# Fitting a minibinder to a response regulator receiver protein

The starting design is a 75-residue minibinder with four strands and one helix. Modelling cannot place it reliably on its target, a response regulator receiver protein from Desulfuromonadia (possibly just one domain of it), so none of its residues has a known partner.

Target: MMEMSISTPRSEGTTFAIYLPSVGEKSIAQSTYKETMVTGKQKNGYILVMDDEAFIRDLSIEMLGFLGYRVKTCIDGKEAVDLYKAAKVEGNPFSSVIMDLTIPGGMGGKEAAQLILAFDPAARLIVSSGYSADPAMDDYESHGFCAAVVKPYKVEELAKVL

Starting design: ELRIRIRARSRGGRFTLHLFAKSHNGVRRLTIVVIVRDASESAIREARRMLDRIIEEARRNGINVDVDFIIFRNQ

Predicted complex (target, then binder):
């Protein structure tokens, strides 16, 4: 179990406890550490991010916003299609769309991509998934996507595809 | 597979931690994305201290840790 204390403004620190179930023991833990300094020219573009998890939408807004993008989020493929079409018609099109592969109980990224491409064949569509070995991530071009990223997003990986 | 997500902001919003914890096939992994907004020496040091505490606790418990430490320099 892991516990950490996080300070809040003008008050005593707050402790969050993180409990990870032990389903097996590993005597060797491997770690990676990457530090990135973002000091280049500001990016410019309008990104639509479709994901049913608020946590991912919030991370996307923060990360892409700091990279200089304008960001709109939505929760499923139907909303993504509606927002894409509206933005195009209004003359403020998205430069790219990042779509979660699977949306429980709703339209996922594959179907949404087909609908968007039927409307705008030039759309730049990026598929995302929390599972790097998902077969759809290896075959994303057959579904109309131009790139793939694995969640949680890394700033360098997003910069490469956008 | 168990997935837990935690977001924490520092006092004054100078940095944010996003913690993604999961367990899959007996492997426990903690991914930490640290975003430092104003690249001040004090904010960076404070973020590193907090991160080091988390990494040490994770290592003590045999948890794999991946860190993406992002510093935005405004000038």
């Amino acid at each position: 179990m892991m516990e950490m204390s996080i300070s809040t403004p003008r008050s005593e620190g707050t402790t969050f406890a993180i409990y990870l179930p032990s389903v097996g023991e590993k005597s060797i833990a491997q770690s990676t550490y990457k530090e990135t300094m973002v000091t280049g020219k500001q990016k410019n573009g309008y990104i639509l991010v479709m994901d049913d998890e608020a946590f991912i939408r919030d991370l996307s807004i923060e990360m892409l916003g700091f990279l200089g993008y304008r960001v709109k989020t939505c929760i499923d493929g139907k909303e993504a299609v509606d927002l894409y079409k509206a933005a195009k018609v209004e003359g403020n099109p998205f430069s790219s769309v990042i779509m979660d592969l699977t949306i429980p109980g709703g339209m996922g990224g594959k179907e949404a991509a087909q609908l968007i491409l039927a409307f705008d064949p030039a759309a730049r569509l990026i598929v995302s998934s929390g599972y790097s070995a998902d077969p759809a991530m290896d075959d994303y071009e057959s579904h109309g996507f131009c790139a793939a990223v694995v969640k949680p997003y890394k700033v360098e990986e997003l910069a490469k595809v956008l | 597979e168990l997935r837990i997500r935690i977001r924490a902001r520092s006092r004054g919003g100078r940095f944010t931690l996003h913690l993604f914890a999961k367990s899959h096939n007996g492997v426990r992994r903690l991914t930490i994305v640290v975003i430092v907004r104003d690249a001040s020496e004090s904010a960076i040091r404070e973020a590193r201290r907090m991160l080091d505490r988390i990494i040490e606790e994770a290592r003590r418990n045999g948890i794999n840790v991946d860190v993406d430490f992002i510093i935005f320099r405004n000038q």

All structures and binding effects here are computed predictions, not laboratory measurements. Each design makes replacements in the reference, the best binder so far.

## The binder's strands and helix

Q: R5N/F69R changes strands 1 and 4 of the unplaced starting design. Is it likely to improve, impair or maintain binding?

A: It likely impairs binding. No reliable pose emerges, so contacts cannot explain why.

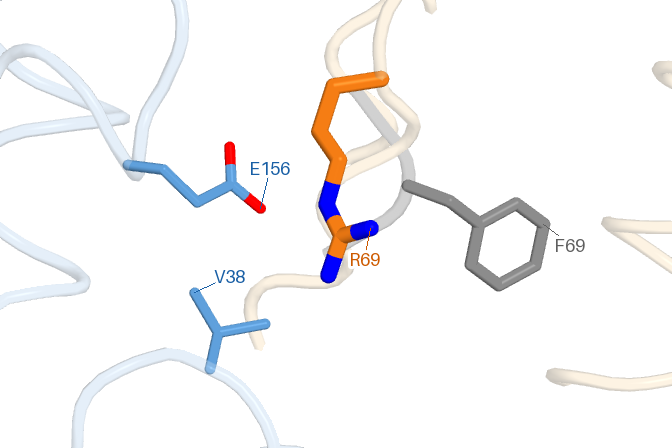
F69R near target Val38 and Glu156, with the old binder laid onto the new pose, the old side chain gray, the new one orange and target residues blue. In every panel, a dashed line is a polar contact in that particular model; some don't hold up in repeat predictions, and the text doesn't count them.

Q: R37A/V67L alters strands 3 and 4, again with no known partners. Is it a predicted improvement or regression?

A: A predicted regression. Its placement is uncertain, and either replacement could be responsible.

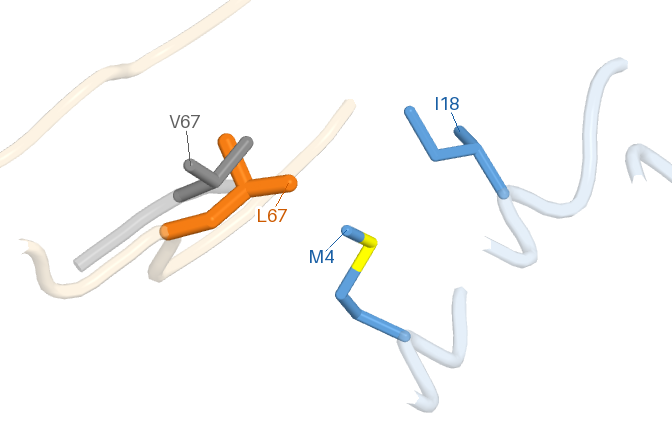
V67L near target Met4 and Ile18, with the old binder laid onto the new pose.

Q: S23N/R53E changes unplaced residues in strand 2 and the helix. Is it expected to bind more strongly?

A: No, it is expected to bind about as well. Asn23 hydrogen-bonds to the backbone of target Pro21 and Glu53 rests against target Pro9, but these contacts bring no clear advantage. The starting design stays the reference.

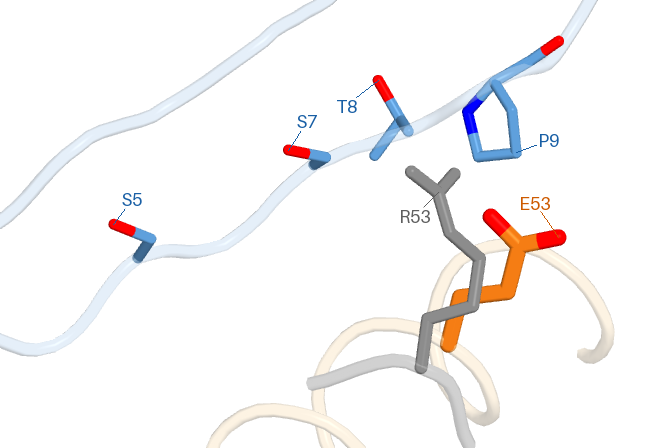
R53E beside target Ser5, Ser7, Thr8 and Pro9.

Q: What does R7Q/S10G, at two strand 1 positions without established contacts, do to predicted affinity?

A: Nothing meaningful; predicted affinity holds steady. Gln7 lies against target Phe55, while Gly10 finds no consistent partner.

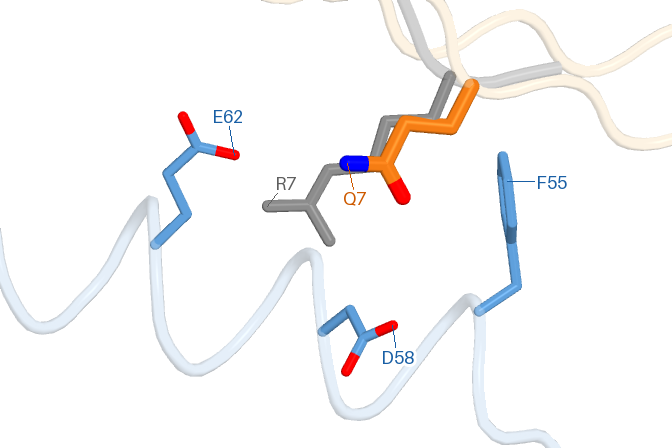
R7Q beside target Phe55, Asp58 and Glu62.

Q: Is it true that H18V/D68N, in strands 2 and 4 of the same unplaced reference, would leave binding unaffected?

A: No, predicted binding drops. A histidine ring and a negative charge go together, and there is no dependable pose to show which matters.

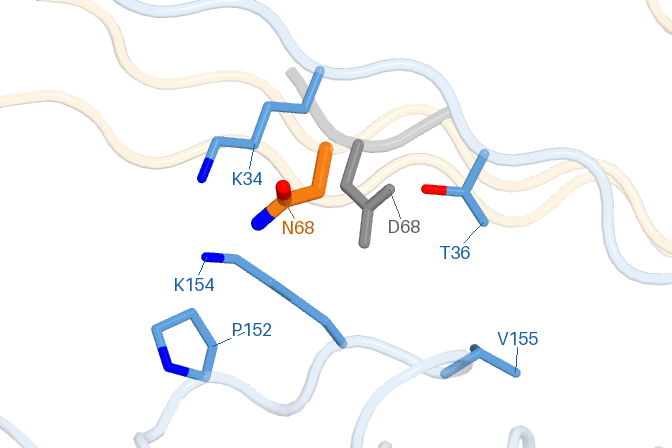
D68N near target Lys34, Thr36, Pro152, Lys154 and Val155.

Q: R37K/F72Y keeps a positive charge in strand 3 and adds a hydroxyl in strand 4. Does it likely improve, impair or maintain binding?

A: It likely maintains binding. Both replacements are conservative, and the pose is as unresolved as before.

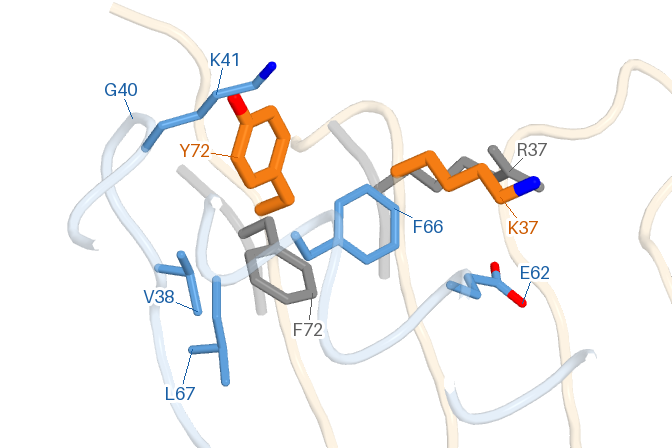
R37K/F72Y near target Val38, Gly40, Glu62 and Phe66.

## Strand 2 and the surrounding surface

Q: L19K/M50I changes two hydrophobic residues with unknown partners, in strand 2 and the helix. Is it a predicted improvement or regression?

A: Neither; it is predicted to perform on par. The binder still has no settled position.

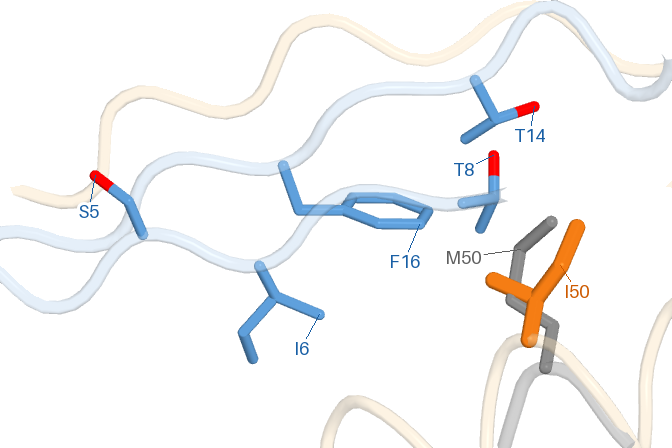
M50I near target Ile6, Thr8, Thr14 and Phe16.

Q: S10D/R28M makes the unplaced binder more negative through strands 1 and 3. Is it a stronger binder in the model?

A: No, modelled binding is about the same. The shift in charge does not resolve the pose.

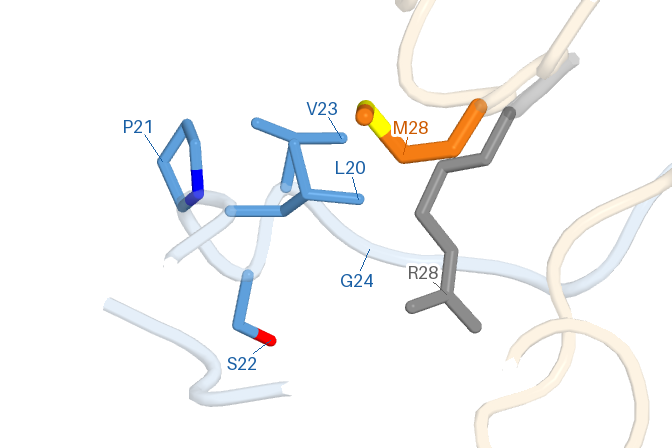
R28M near target Leu20, Pro21, Ser22 and Val23.

Q: F20Y/L51F enlarges side chains in strand 2 and the helix, neither with a known partner. What does it do to predicted affinity?

A: It lowers predicted affinity. The extra bulk might fit poorly, but no trustworthy contacts support that explanation.

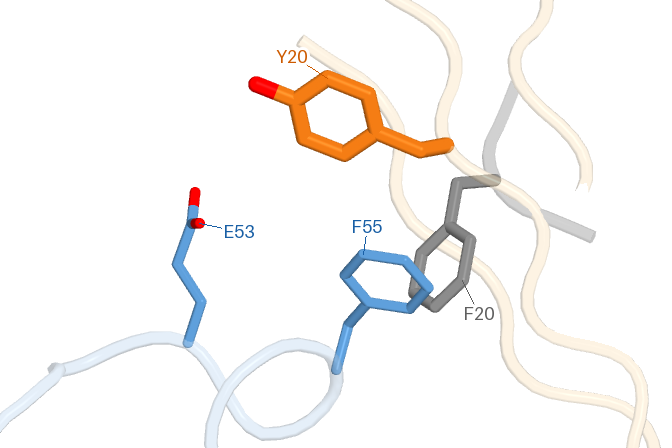
F20Y near target Glu53 and Phe55, with the old binder laid onto the new pose.

Q: Is it true that R37L/I71V, in strands 3 and 4 of the unplaced reference, would leave binding unaffected?

A: No, computed binding drops, and placement remains uncertain. Both designs that remove the charge at binder position 37 fall back, whereas the lysine design holds level. Charge may help there, though each carries a second replacement.

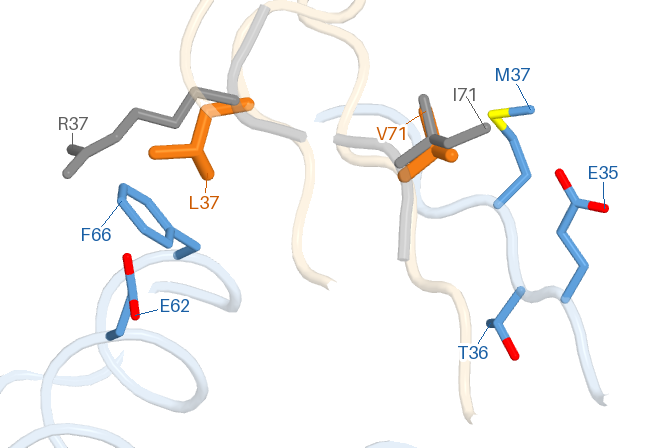
R37L/I71V near target Glu35, Met37, Glu62 and Phe66.

Q: S23R/F72Y changes strands 2 and 4, where contacts are still unknown. Is it likely to improve, impair or maintain binding?

A: It likely maintains binding, again without a reliable pose. Two level results suggest the starting design tolerates Tyr72.

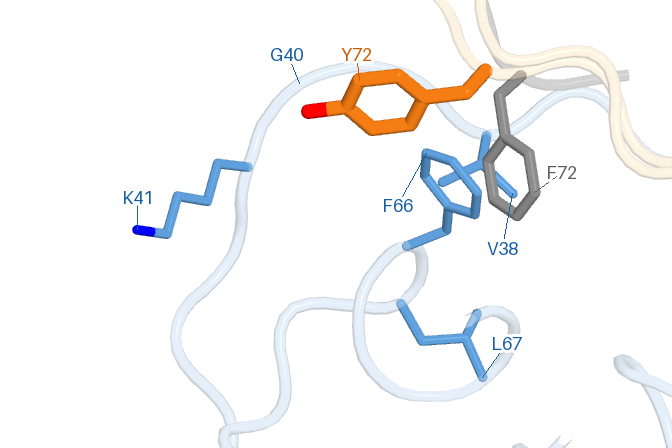
F72Y near target Val38, Gly40, Phe66 and Leu67.

Q: S10Q/H18F replaces two polar residues without known partners, in strands 1 and 2. Is it a predicted improvement or regression?

A: A predicted improvement, and it becomes the reference. Phe18 lies against Phe55, Asp58, Leu59 and Glu62 on a target helix, while Gln10 only grazes target Glu12. A nonpolar ring plausibly covers the target's Phe55 and Leu59 better than histidine or a small valine, although its effect is not isolated from Gln10's.

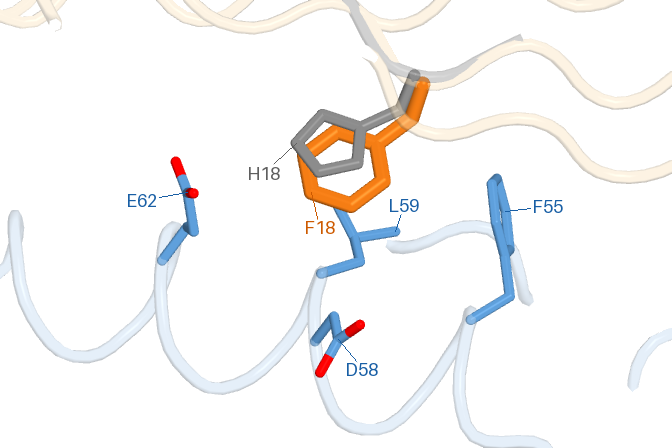
H18F beside target Phe55, Asp58, Leu59 and Glu62.

## Strand 4 and the target's helices

Q: Binder Val33 in strand 3 touches target Leu59, and Ile70 in strand 4 touches target Val155. Is V33T/I70L expected to be a stronger binder?

A: Yes, it is predicted to be far stronger, and it takes over as the reference. Thr33 keeps target Leu59 and adds Met63; Leu70 keeps target Val155 and adds Phe66. Elsewhere, binder Asp66 gains a salt bridge to target Lys154 and Asp68 meets target Val155. Binder Ile35 and Arg37 leave target Phe66, and Ser23 leaves target Pro21.

Threonine is close to valine in size, and leucine branches farther from the backbone than isoleucine. The pair may therefore seat the sheet better against the target's helices through shape rather than bulk.

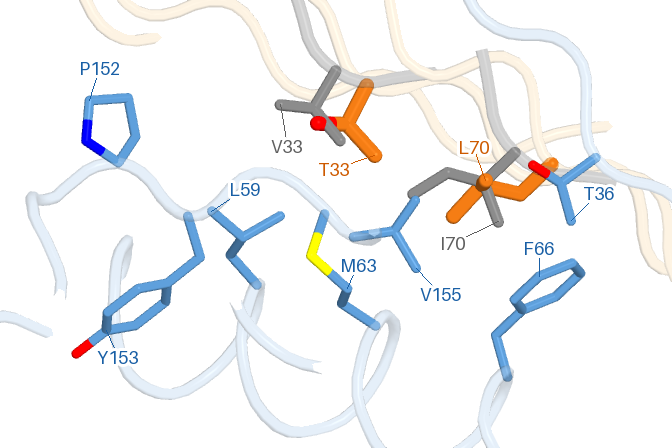
V33T/I70L beside target Leu59, Met63, Phe66 and Val155.

Q: Binder Ala21 in strand 2 touches target Leu20. Phe69 in strand 4 lies against target Tyr33 and Glu35, with backbone hydrogen bonds to target Lys34 and Thr36. What does A21L/F69L do to predicted affinity?

A: It raises predicted affinity, and both replacements are carried forward. Leu21 offers target Leu20 a larger nonpolar surface. Leu69 gives up target Tyr33 but retains Glu35 and the backbone bonds, so strand pairing needs no ring here. Other contacts shift too: the salt bridge to target Glu62 passes from binder Arg37 to Arg7, and binder Leu17 and Glu57 reach target Ile6 and Met2, respectively. The gain cannot be assigned to either leucine alone.

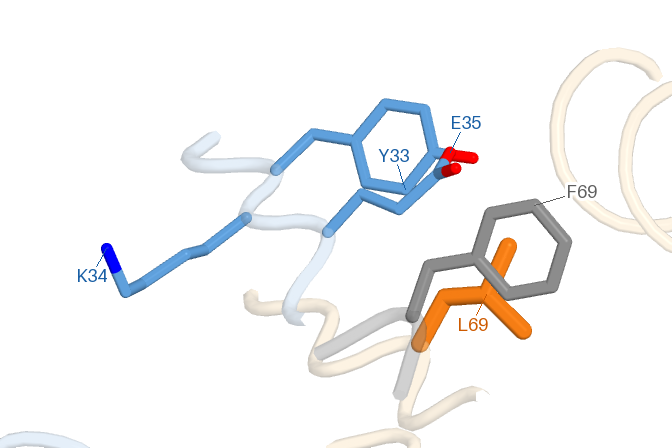
F69L beside target Tyr33, Lys34 and Glu35.

Q: Binder Glu57, in the helix, touches target Met2 and Met4, while Leu70 now meets target Met63, Phe66 and Val155. Is it true that E57L/L70E would leave binding unaffected?

A: No, predicted binding drops sharply, and the pose becomes unreliable. Burying glutamate among three hydrophobic side chains is a likely cause, since its charge would lose water without gaining a partner. Leu57 may also contribute.

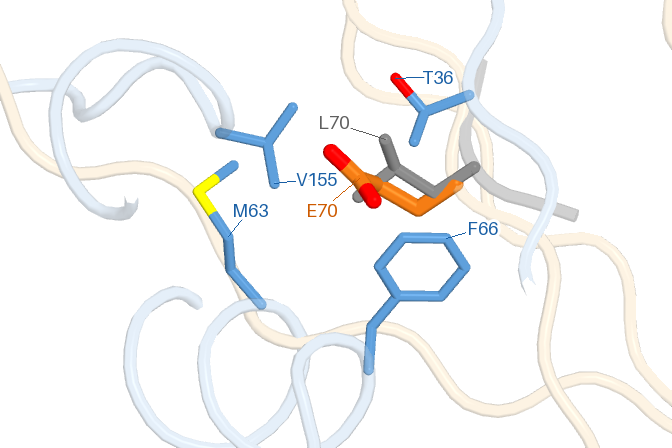
L70E near target Met63, Phe66 and Val155, with the variant laid onto the earlier design's pose.

## The Phe55 patch and the paired strands

Q: Binder Phe18 covers target Phe55, Asp58, Leu59 and Glu62, while Arg59 in the binder's helix brushes target Ala29. Is F18A/R59K likely to improve, impair or maintain binding?

A: It likely impairs binding severely. Ala18 hardly reaches target Phe55 and Leu59, and binder Thr33 also loses target Leu59. Lys59 stays peripheral, skimming target Ala29 and Ser31, so the missing ring is the more plausible cause.

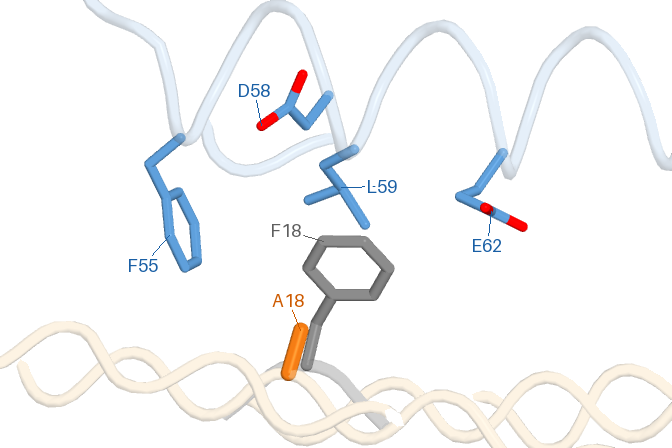
F18A beside target Phe55, Asp58, Leu59 and Glu62.

Q: Next to Phe18 and its helical patch, binder Phe20 rests on target Phe55 and Pro152. Is F18W/F20Y a predicted improvement or regression?

A: A predicted regression. Both new rings keep the same partners, so the contacts do not explain it. Larger, more polar rings may fit less well, and the earlier design containing Tyr20 also fell back.

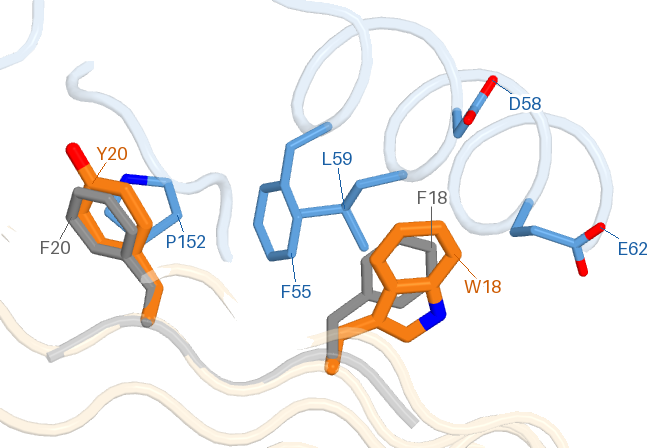
F18W/F20Y beside target Phe55, Leu59, Glu62 and Pro152.

Q: Binder Asp66 in strand 4 hydrogen-bonds to target Thr32 and forms a salt bridge with target Lys154. Phe20 meets target Phe55 and Pro152. Is F20H/D66L expected to bind more strongly?

A: No, it is predicted to be much weaker. Leu66 still touches target Lys154 but can make neither polar bond. His20 keeps its partners while offering them a more polar ring. Either change could be costly.

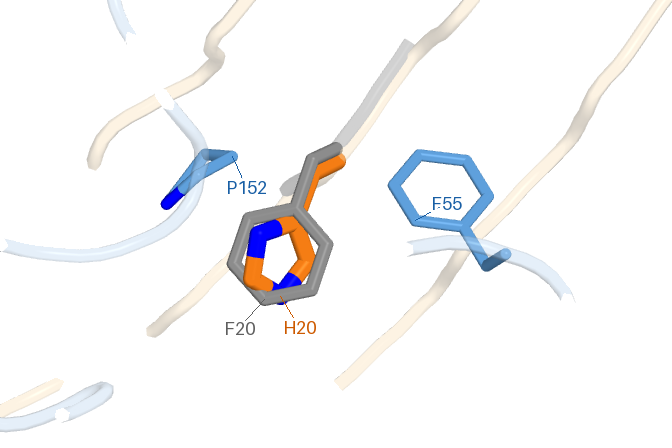
F20H beside target Phe55 and Pro152.

Q: Binder Ala47, in the helix, has no regular target contact. Ile71 in strand 4 lies against target Glu35 and Met37, with backbone hydrogen bonds to target Thr36 and Val38. What does A47Y/I71S do to predicted affinity?

A: It lowers predicted affinity. Tyr47 finds no partner, and Ser71 keeps the backbone bonds but loses the side-chain packing. Binder Gln10 and Phe15 also lose contacts with target Pro9. Together with the earlier Val71 design, this suggests that isoleucine's full size helps, though neither tests it alone.

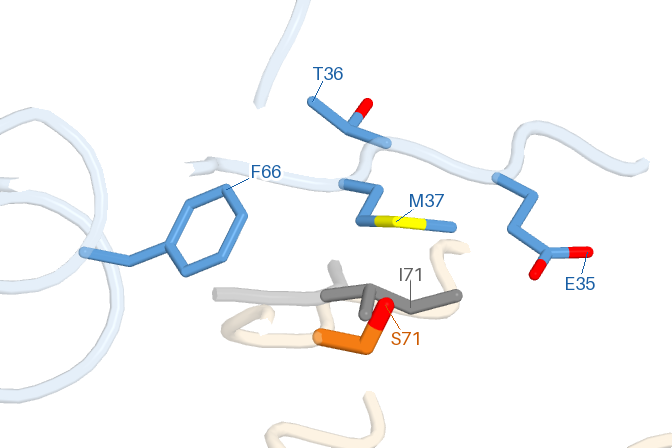
I71S beside target Glu35, Thr36, Met37 and Phe66.

## The whole interface

The best design is the reference formed by A21L/F69L, which also carries S10Q/H18F and V33T/I70L. It has a confidently modelled interface and far better predicted binding than the start.

Final design: ELRIRIRARQRGGRFTLFLFLKSHNGVRRLTITVIVRDASESAIREARRMLDRIIEEARRNGINVDVDLLIFRNQ

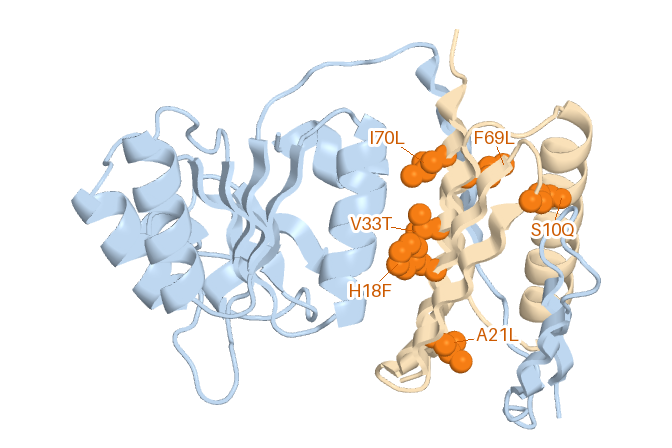
The final complex, with the target pale blue, the binder pale orange and side chains that differ from the start as orange spheres.

The predictions favor a binder that pairs with the target's strand and covers its hydrophobic helical face. Binder positions 65, 67, 69, 71 and 73 make backbone hydrogen bonds along target Gln30 to Gly40, with leucine at 69 and isoleucine at 71 adding packing. The binder's helix and first two strands, including Leu21, meet the target's N-terminal stretch.

On the helical face, they favor phenylalanines at binder positions 18 and 20 around target Phe55, a compact Thr33 against target Leu59 and Met63, and nonpolar Leu70 against target Met63, Phe66 and Val155. Charge belongs where it has a partner, as with binder Asp66 and target Lys154, or binder Arg7 and target Glu62.

Because replacements come in pairs, the warnings are inferences. The predictions argue against shrinking binder position 18 or 71, putting larger or more polar rings at 18 and 20, burying a charge at 70, and removing the acid at 66.